# Mutations at the interface of an antibody Fv and a DUF192 protein

Target, a DUF192 domain-containing protein from Bacillota: MRLVNESNGIELAADVKIADTFFSRFKGLMLTDSLPVGHGLYIQPCRSIHTFFMNYSIDVLYINENYEIVGADEQLEPAKMGKRYKGAYSVFELPEGTIMNTGTKVGHSIKLIK

Starting Fv: VH: QVQLQESGPGLVKPSETLSLTCTVSGFSSSFVLWHWVRQAPGKGLEWLGVIMDDEDINYNTPFTSRLTISVDTSKNQFSLKLSSVTAADTAVYYCARVDVGFSTHWGQGTLVTVSS VL: EIVLTQSPDFQSVTPKEKVTITCRASQSVDGFLHWYQQKPDQSPKLLIKHTNILDSGIPSRFSGSGSGTDFTLTINSLEAEDAATYYCQQEYADGATFGQGTKLEIK

Here is the predicted structure of the unmutated complex.
Amino acid sequence: MRLVNESNGIELAADVKIADTFFSRFKGLMLTDSLPVGHGLYIQPCRSIHTFFMNYSIDVLYINENYEIVGADEQLEPAKMGKRYKGAYSVFELPEGTIMNTGTKVGHSIKLIK
Amino acid sequence: QVQLQESGPGLVKPSETLSLTCTVSGFSSSFVLWHWVRQAPGKGLEWLGVIMDDEDINYNTPFTSRLTISVDTSKNQFSLKLSSVTAADTAVYYCARVDVGFSTHWGQGTLVTVSS
Amino acid sequence: EIVLTQSPDFQSVTPKEKVTITCRASQSVDGFLHWYQQKPDQSPKLLIKHTNILDSGIPSRFSGSGSGTDFTLTINSLEAEDAATYYCQQEYADGATFGQGTKLEIK
């Protein structure tokens, strides 16, 4: 799956995995060594995340049910709790720097496509 | 230290409901999985079901009509009810908790015998 | 339902030997495969999580490998304390089922 910012036309990730099962949502990115550029993890449903048992920073987009960004955590460091955002339904975990490098902002619309 | 202890009646009559409670002492966390697993005498491990702290629940398919699990996070208690029991439900019942990072803690187990 | 089939069911082994136990899943579990050790009258103990990650405090003589449907637990240089029954468990999607077990005894 590819993730695109529809508000500015820029691709956020070329290879997004989906965590939509009980155990995949619990696992997330725990016990992984990296999240490569162009990769991502979509967790649905999910309202909050953490980076415990990760050795790298990530960017996090918090998404409502209408595929709009309602929150963003840039450079969320290991062993931290993500922020909670009103209206969040799901999250994208992306490589550190993705939000800044693509000009992605709260209020933008996104789309997950083949 | 996280410690789990199963409690409940050791003897249950056929057709009745088996009811167990798992009491957790020590640290409480927001990101945990709670499992019930059983083991009939001389047999292997059989997974019954799982619940997350937010009451997201999955049951093993053969048990979906008879099994109810629940969690009360304010009491650090995790419960099992299995209805319409038969002798085939005789087993040691374990509760288990999987914490963030997949640290896993098991109770000591409690034998439940289904007999007239 | 995902069925896990272990091989062998039973193995009598000599200390210091290399022991291999296999677990085959009826469908891909995408690396969501764990290994447990259970000694008589004790609760199961997690050894390896997610195919090849040792749990904290587990000796390095234990290792795991595999992918998709085929997984292996290896004990390099078996010790007497390793006599136990070993179970694989999958946690793929919405289930957490176990294999039937492999019993290791010391010769």
């Amino acid at each position: 799956m590819r993730l695109v910012n529809e508000s500015n036309g820029i691709e956020l990730a070329a290879d997004v995995k989906i965590a939509d099962t009980f155990f995949s949502r619990f696992k997330g990115l725990m016990l992984t060594d990296s999240l490569p550029v162009g990769h991502g993890l979509y967790i649905q449903p999910c309202r909050s995340i953490h980076t415990f048992f990760m050795n790298y920073s990530i960017d996090v987009l918090y998404i409502n049910e209408n595929y709009e960004i309602v929150g963003a955590d840039e450079q969320l460091e290991p062993a931290k709790m993500g922020k909670r955002y009103k209206g969040a339904y799901s999250v994208f975990e992306l490589p550190e720097g993705t939000i800044m490098n693509t000009g992605t902002k709260v209020g933008h619309s996104i789309k997950l496509i083949k | 230290q996280v410690q789990l202890q199963e409690s409940g009646p050791g003897l249950v009559k056929p057709s009745e409901t088996l009811s167990l409670t798992c009491t957790v002492s020590g640290f409480s966390s927001s990101f945990v999985l709670w499992h019930w697993v059983r083991q009939a005498p001389g047999k292997g491990l059989e997974w019954l079901g799982v619940i997350m702290d937010d009451e997201d629940i999955n049951y093993n398919t053969p048990f979906t009509s008879r099994l109810t699990i629940s969690v009360d996070t304010s009491k650090n208690q995790f419960s099992l009810k299995l209805s319409s029991v038969t002798a085939a439900d005789t087993a040691v019942y374990y509760c288990a908790r999987v914490d963030v990072g997949f640290s896993t803690h098991w109770g000591q187990g409690t034998l439940v015998t289904v007999s007239s | 339902e995902i069925v896990l089939t272990q091989s062998p069911d039973f193995q009598s082994v000599t200390p210091k030997e290399k022991v291999t136990i296999t677990c085959r899943a009826s469908q891909s579990v995408d690396g969501f495969l764990h290994w447990y050790q259970q000694k008589p009258d004790q609760s199961p103990k997690l050894l390896i999580k997610h195919t090849n990650i040792l749990d904290s405090g587990i000796p390095s003589r234990f290792s795991g490998s595999g992918s998709g449907t085929d997984f292996t637990l290896t004990i390099n240089s078996l010790e007497a304390e390793d006599a136990a029954t070993y179970y694989c468990q999958q946690e793929y999607a919405d289930g957490a089922t176990f294999g039937q077990g492999t019993k290791l005894e010391i010769k």

Residues are numbered sequentially along each chain. Binder residues are marked VH or VL, and unmarked residues belong to the target.

The site combined a helix bearing F22, F23, R25, F26 and K27 with loop residues including T21, L31, H50, F53 and M81. In the starting design, CDR-H2 lay against F22, CDR-L3 met T21 to F23, and CDR-H1 and CDR-H3 reached the loops around H50.

All structures and effects on binding were computed with a model, not measured. Each step mutated the best design so far, called the template.

## Step 1: VH L33I+D56M+N58Y

VH L33I+D56M+N58Y made a far poorer predicted binder. All three original residues had touched F22, and VH D56 had formed a salt bridge with R25, which methionine cannot make. The variant could not be placed reliably, so the cause remained uncertain.

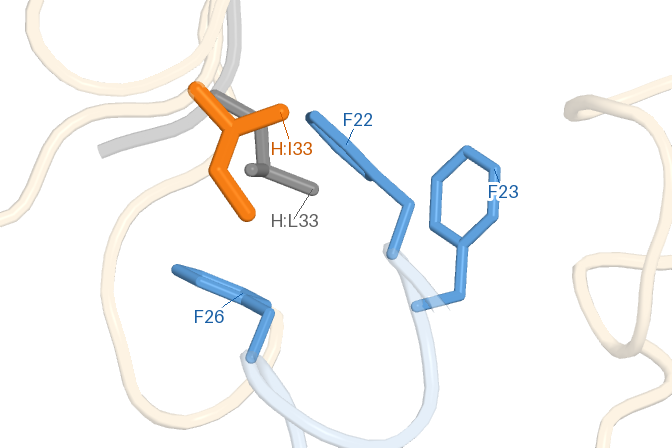
VH L33I overlaid on the earlier pose near F22, F23 and F26, with the old side chain gray, the new one orange and target residues blue. Throughout, dashed lines are the polar contacts of just the one model drawn; a bond that most other predictions lack is treated as absent in the text.

## Step 2: VH H35L + VL F32Q

Computed binding was about unchanged by VH H35L + VL F32Q, and the template was kept. VH L35 lost the histidine's contact with F23, while VL Q32 still lay against K27. Elsewhere, a backbone hydrogen bond to F22 disappeared and one to T21 formed, possibly offsetting each other.

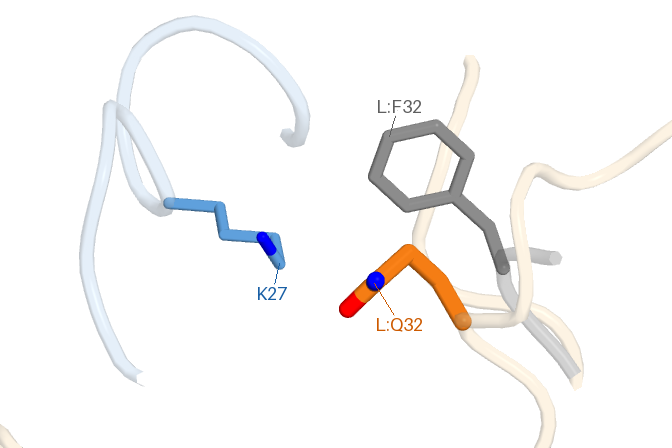
VL F32Q beside target K27.

## Step 3: VL A93E

VL A93E gave a better predicted binder and became the template. The alanine had rested on T21 and made backbone hydrogen bonds with F22 and F23, whereas the glutamate only grazed F23 and K27. Attraction to the positive K27 may have helped, as may new packing of VH F31 and VH V100 on F26, but the local contacts did not clearly explain the gain.

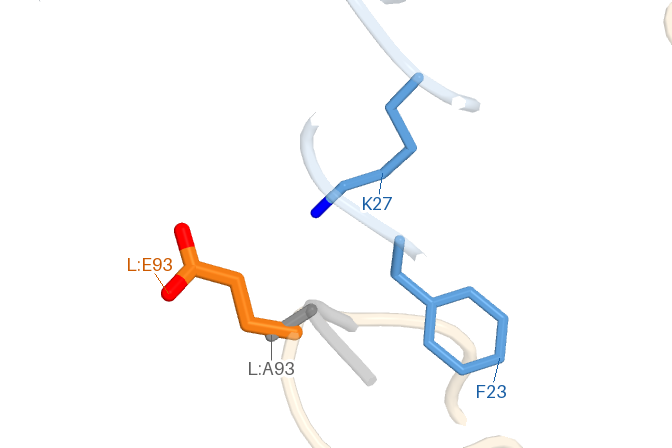
VL A93E near target F23 and K27, with the old binder overlaid on the new pose.

## Step 4: VH F31I+V100P+G101P

With VH F31I+V100P+G101P, computed binding went down sharply. VH F31 had spanned F26, S48, I49, H50 and M81, but the isoleucine reached only S48. Both prolines met F52, and VH position 100 lost F26 and H50. Consecutive prolines may have left CDR-H3 too rigid to fit.

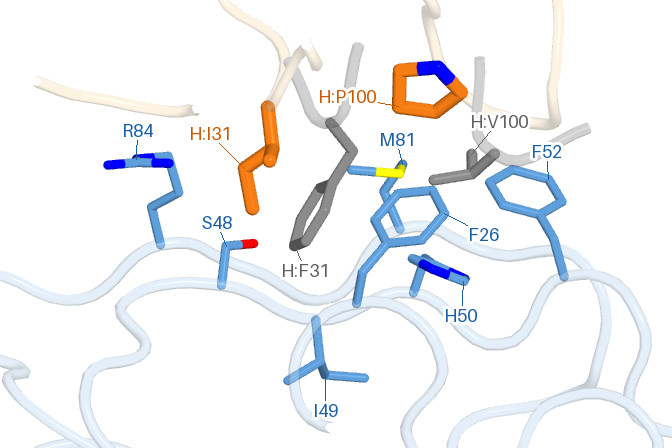
VH F31I and V100P among target F26, S48, I49, H50, F52 and M81.

## Step 5: VH L33I+D56Y

By the model, the VH L33I+D56Y variant was far less likely to bind. It had no dependable pose. Tyrosine removed the charge that had paired with R25, and isoleucine, branched nearer the backbone, may have fitted F22 and F26 less well than leucine. As in step 1, the effects could not be separated.

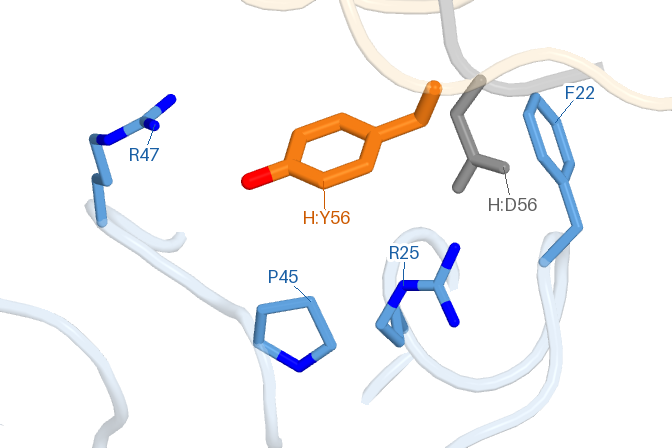
VH D56Y with target F22, R25, P45 and R47.

## Step 6: VH V100P + VL G31I+Y92L

Combining VH V100P with VL G31I+Y92L produced a much poorer predicted binder. VH V100 had contacted F26, H50 and F52, while the two VL residues had only brushed the target. Without a reliable structure, the loss could not be traced to any one mutation.

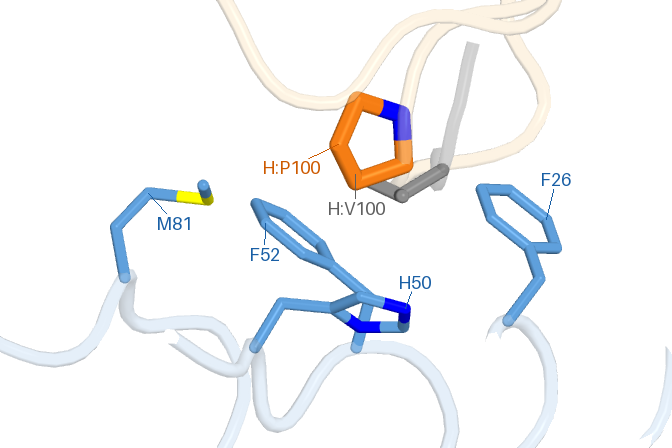
VH V100P near target F26, H50, F52 and M81.

## Step 7: VH M52W+N58I + VL G95V

Computed binding went down with VH M52W+N58I + VL G95V. The tryptophan kept F22 and F26 and added R25, VH I58 stayed on F22, and VL V95 remained at the edge of F23. VH F102 gained contacts, but VH F31 lost S48 and I49, suggesting that the added bulk shifted the interface.

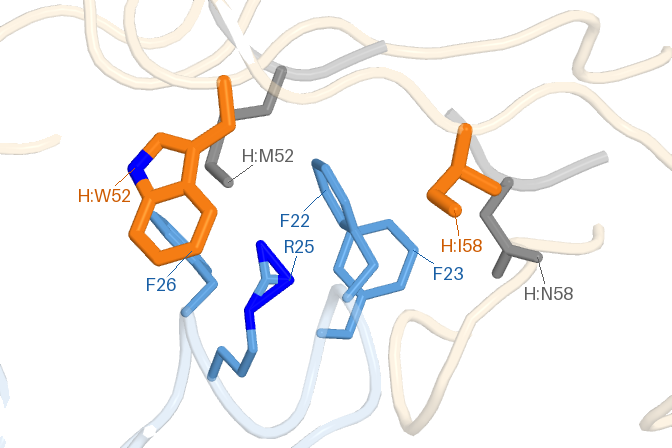
VH M52W and N58I beside target F22, F23, R25 and F26.

## Step 8: VH I51Y+N58S + VL Y92L

VH I51Y+N58S + VL Y92L left the Fv less likely to bind, by the model. VH Y51 made no lasting contact, VH S58 retained F22, and VL L92 settled against K27. A salt bridge formed between VL D30 and K27, but VH F31 and VH V100 both lost F26, which may have mattered more.

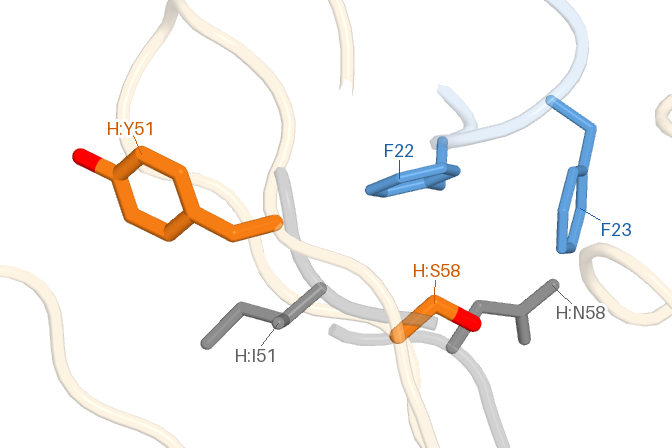
VH N58S and I51Y with target F22 and F23.

## Step 9: VH F31S+I57N

VH F31S+I57N made little difference to computed binding and was not carried forward. Serine gave up the phenylalanine's broad packing and merely skimmed S48 and M81, while VH position 57 stayed peripheral. A new salt bridge from VH D54 to R25 and packing of VL K49 on F53 may have compensated.

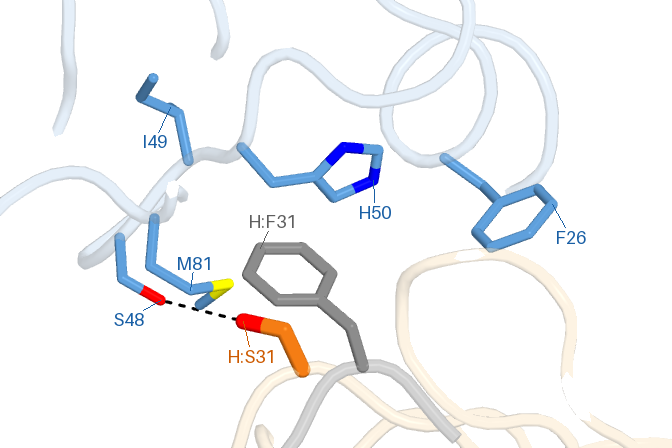
VH F31S among target F26, S48, I49, H50 and M81.

## Step 10: VH L33M+D56Q + VL I53V

The VH L33M+D56Q + VL I53V variant was a poorer predicted binder. Methionine preserved the contacts with F22 and F26. Glutamine replaced the R25 salt bridge with a hydrogen bond, and the shorter VL V53 no longer reached F53. Either loss could have contributed.

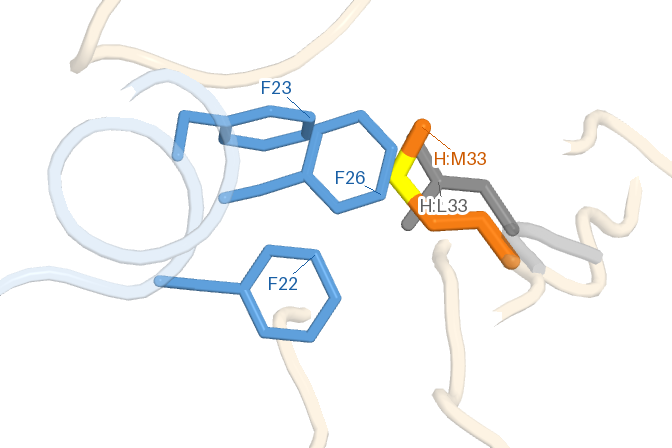
VH L33M near target F22, F23 and F26.

## Step 11: VL G95T+A96L

With VL G95T+A96L, computed binding went up sharply, and both mutations entered the template. VL A96 had scarcely reached F23, whereas leucine packed against it; VL position 95 remained marginal. VH L33 and VH H35 regained F23, and VL E91 added a backbone hydrogen bond to K27. The longer hydrophobic side chain probably helped enclose the F23 ring, although neither mutation was tested alone.

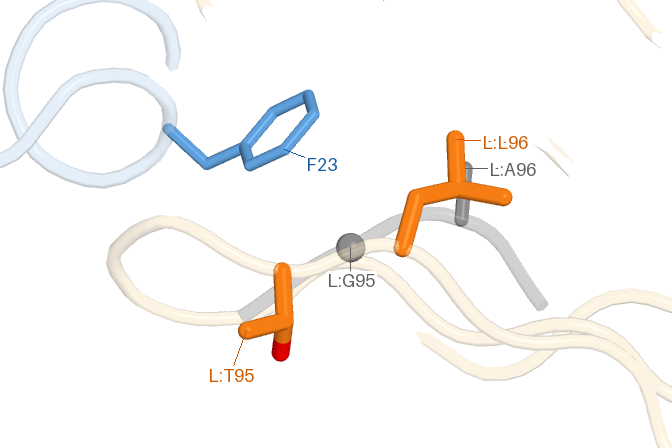
VL A96L and G95T beside target F23.

## Step 12: VH F31I+V100P+G101A

By the model, the VH F31I+V100P+G101A variant was more likely to bind, and it became the template. VH I31 kept all of the phenylalanine's partners except H50. VH P100 held F26, H50 and F52 as valine had, and VH A101 packed on F52, which glycine had only grazed. The contrast with step 4 suggested that alanine suited VH position 101 better than proline, though the template had also changed in between.

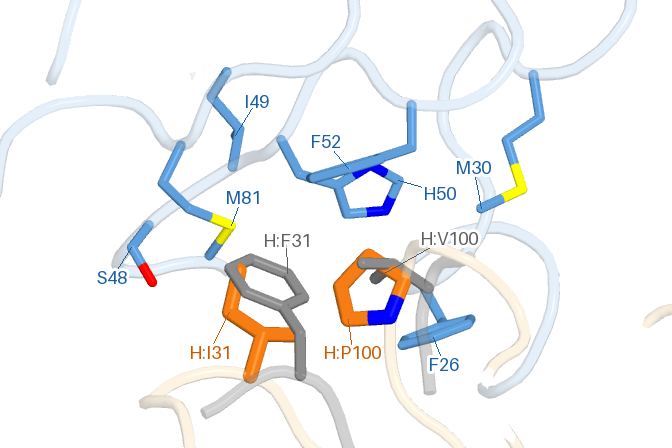
VH F31I and V100P among target F26, S48, I49, H50, F52 and M81.

## Step 13: VL G31V+D94V

VL G31V+D94V yielded a far poorer predicted binder. VL V31 gained packing on target L31, and VL V94 stayed on T21, but the aspartate's hydrogen bond to the F22 backbone was lost. VH H35 and VH W47 also left F23. Aspartate can accept hydrogen bonds from exposed amides at the start of a helix, a role that a valine side chain cannot fill.

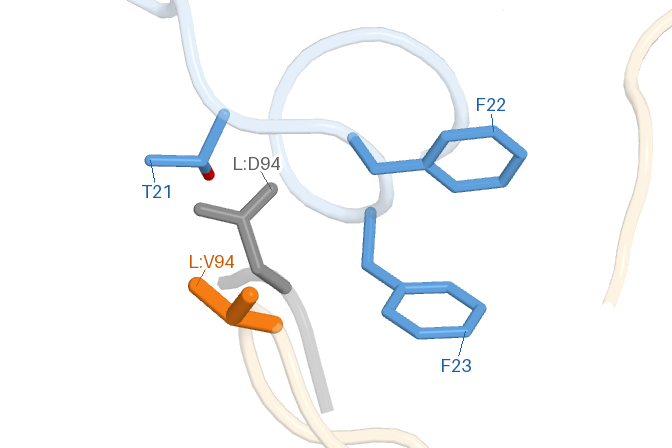
VL D94V with target T21, F22 and F23.

## Step 14: VH L33K+P100F + VL I53L

Computed binding fell steeply with VH L33K+P100F + VL I53L. No trustworthy pose emerged. Lysine put a charge where leucine had met F22 and F26, and phenylalanine may have crowded the proline's space by F26, H50 and F52. The effect of VL I53L on the F53 contact was unknown.

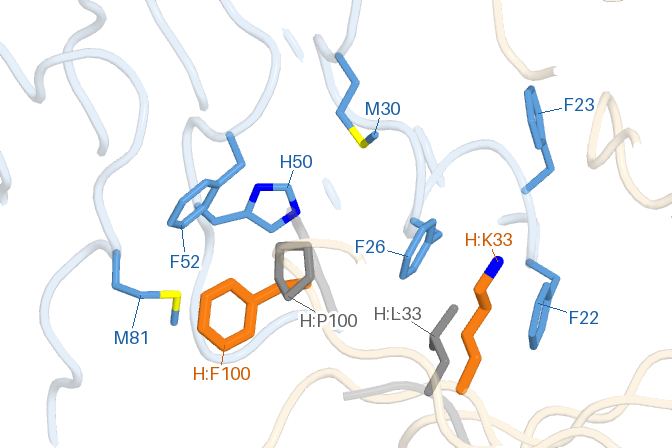
VH P100F and L33K near target F22, F23, F26, H50 and F52.

## Step 15: VH P100V + VL E91D+E93A

VH P100V + VL E91D+E93A made binding far less likely, by the model. Valine lost F52, and the shorter VL D91 kept F23 but not the backbone hydrogen bond to K27. In this template, VL E93 had hydrogen-bonded to T21 and, through its backbone, to F22 and F23; alanine only brushed F23. The loss of this polar network plausibly contributed to the drop.

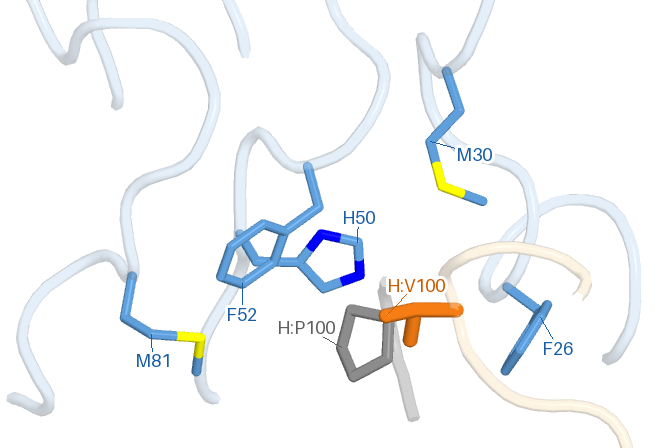
VH P100V with target F26, M30, H50, F52 and M81.

## Step 16: VH S30P+N58S+A101P

VH S30P+N58S+A101P gave a much poorer predicted binder. VH S30 had been peripheral, VH N58 had touched F22, and VH A101 had touched F52. The variant could not be positioned with confidence. Proline at VH position 101 had also accompanied the drop in step 4, consistent with an unfavorable backbone constraint.

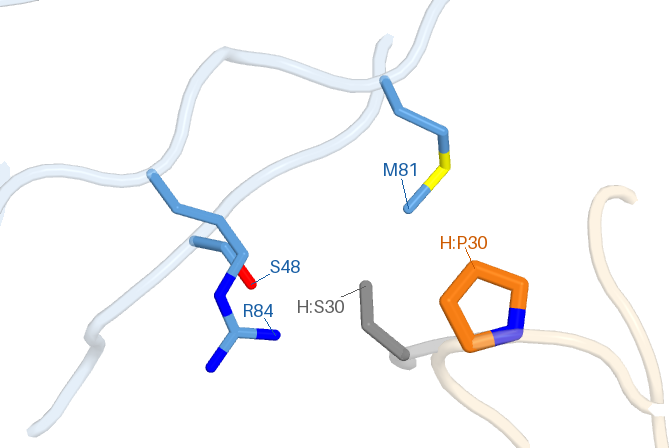
VH S30P overlaid on the earlier pose near target S48, M81 and R84.

## Step 17: VH D99M + VL H50L

After VH D99M + VL H50L, computed binding went down. Direct contacts explained little: VH position 99 still skimmed F26, and VL L50 met L31 and F53 as histidine had. However, VH F102 and VL K49 both lost F53, suggesting an indirect effect.

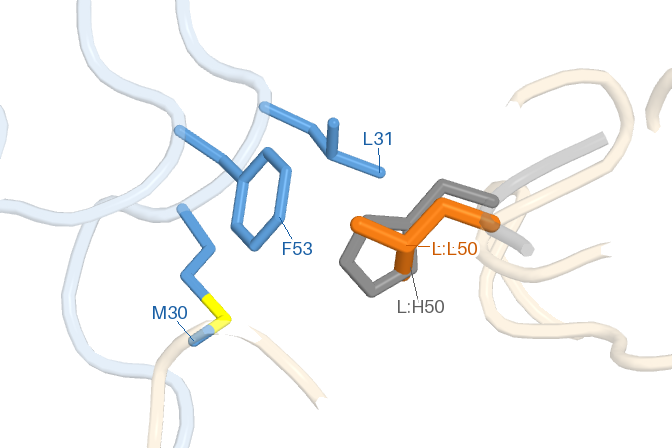
VL H50L beside target M30, L31 and F53.

## Step 18: VL D94L

VL D94L alone made a far poorer predicted binder. The aspartate had rested on T21 and hydrogen-bonded to the F22 backbone, and with leucine no reliable pose was found. Together with step 13, this pointed to that hydrogen bond as an anchor.

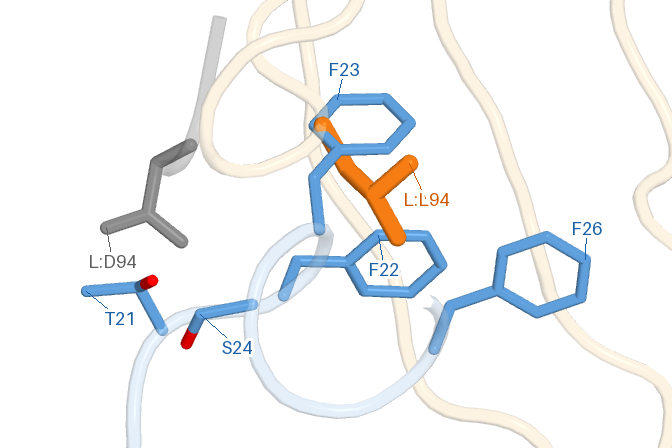
VL D94L overlaid on the earlier pose near target T21, F22, F23, S24 and F26.

## Final design

The best design came from step 12 and carried VH F31I+V100P+G101A + VL A93E+G95T+A96L. It was a far better predicted binder than the starting Fv, with a confidently modelled interface.

Final Fv: VH: QVQLQESGPGLVKPSETLSLTCTVSGFSSSIVLWHWVRQAPGKGLEWLGVIMDDEDINYNTPFTSRLTISVDTSKNQFSLKLSSVTAADTAVYYCARVDPAFSTHWGQGTLVTVSS VL: EIVLTQSPDFQSVTPKEKVTITCRASQSVDGFLHWYQQKPDQSPKLLIKHTNILDSGIPSRFSGSGSGTDFTLTINSLEAEDAATYYCQQEYEDTLTFGQGTKLEIK

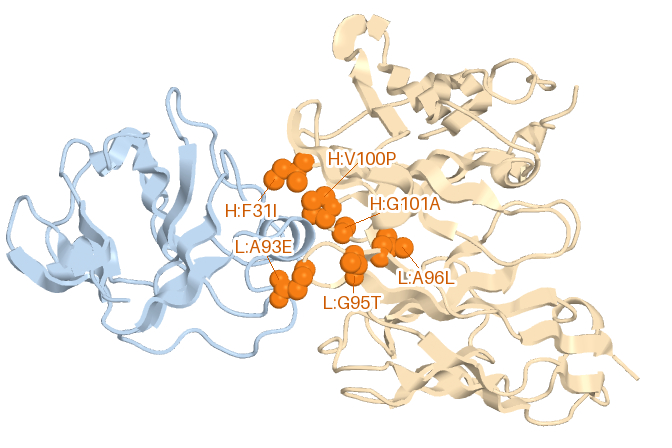
The final complex, with the target pale blue, the binder pale orange and side chains that differ from the start as orange spheres.

## What the predictions favored

The predictions favored close, largely hydrophobic packing around the helix phenylalanines. VL L96 enclosed F23 together with VH H35 and VH W47, while VH L33 and VH M52 covered F22 and F26. Toward the loops, compact nonpolar residues worked as a set: VH I31 at S48, I49 and M81, VH P100 at F26, H50 and F52, and VH A101 at F52. VH F102, VL H50 and VL I53 covered F53.

Around this patch, the model preferred acidic residues. Single mutations supported aspartate at VL position 94 and glutamate at VL position 93, both by the start of the helix. Support for VH D56 opposite R25 and VL E91 near K27 came only from combined mutations.

The clearest change to avoid was a hydrophobic replacement of VL D94. Proline at VH position 101, isoleucine or lysine at VH position 33, a large aromatic at VH position 52 or 100, and loss of the VH D56 charge also appeared only in poorer predicted binders, though always alongside other mutations.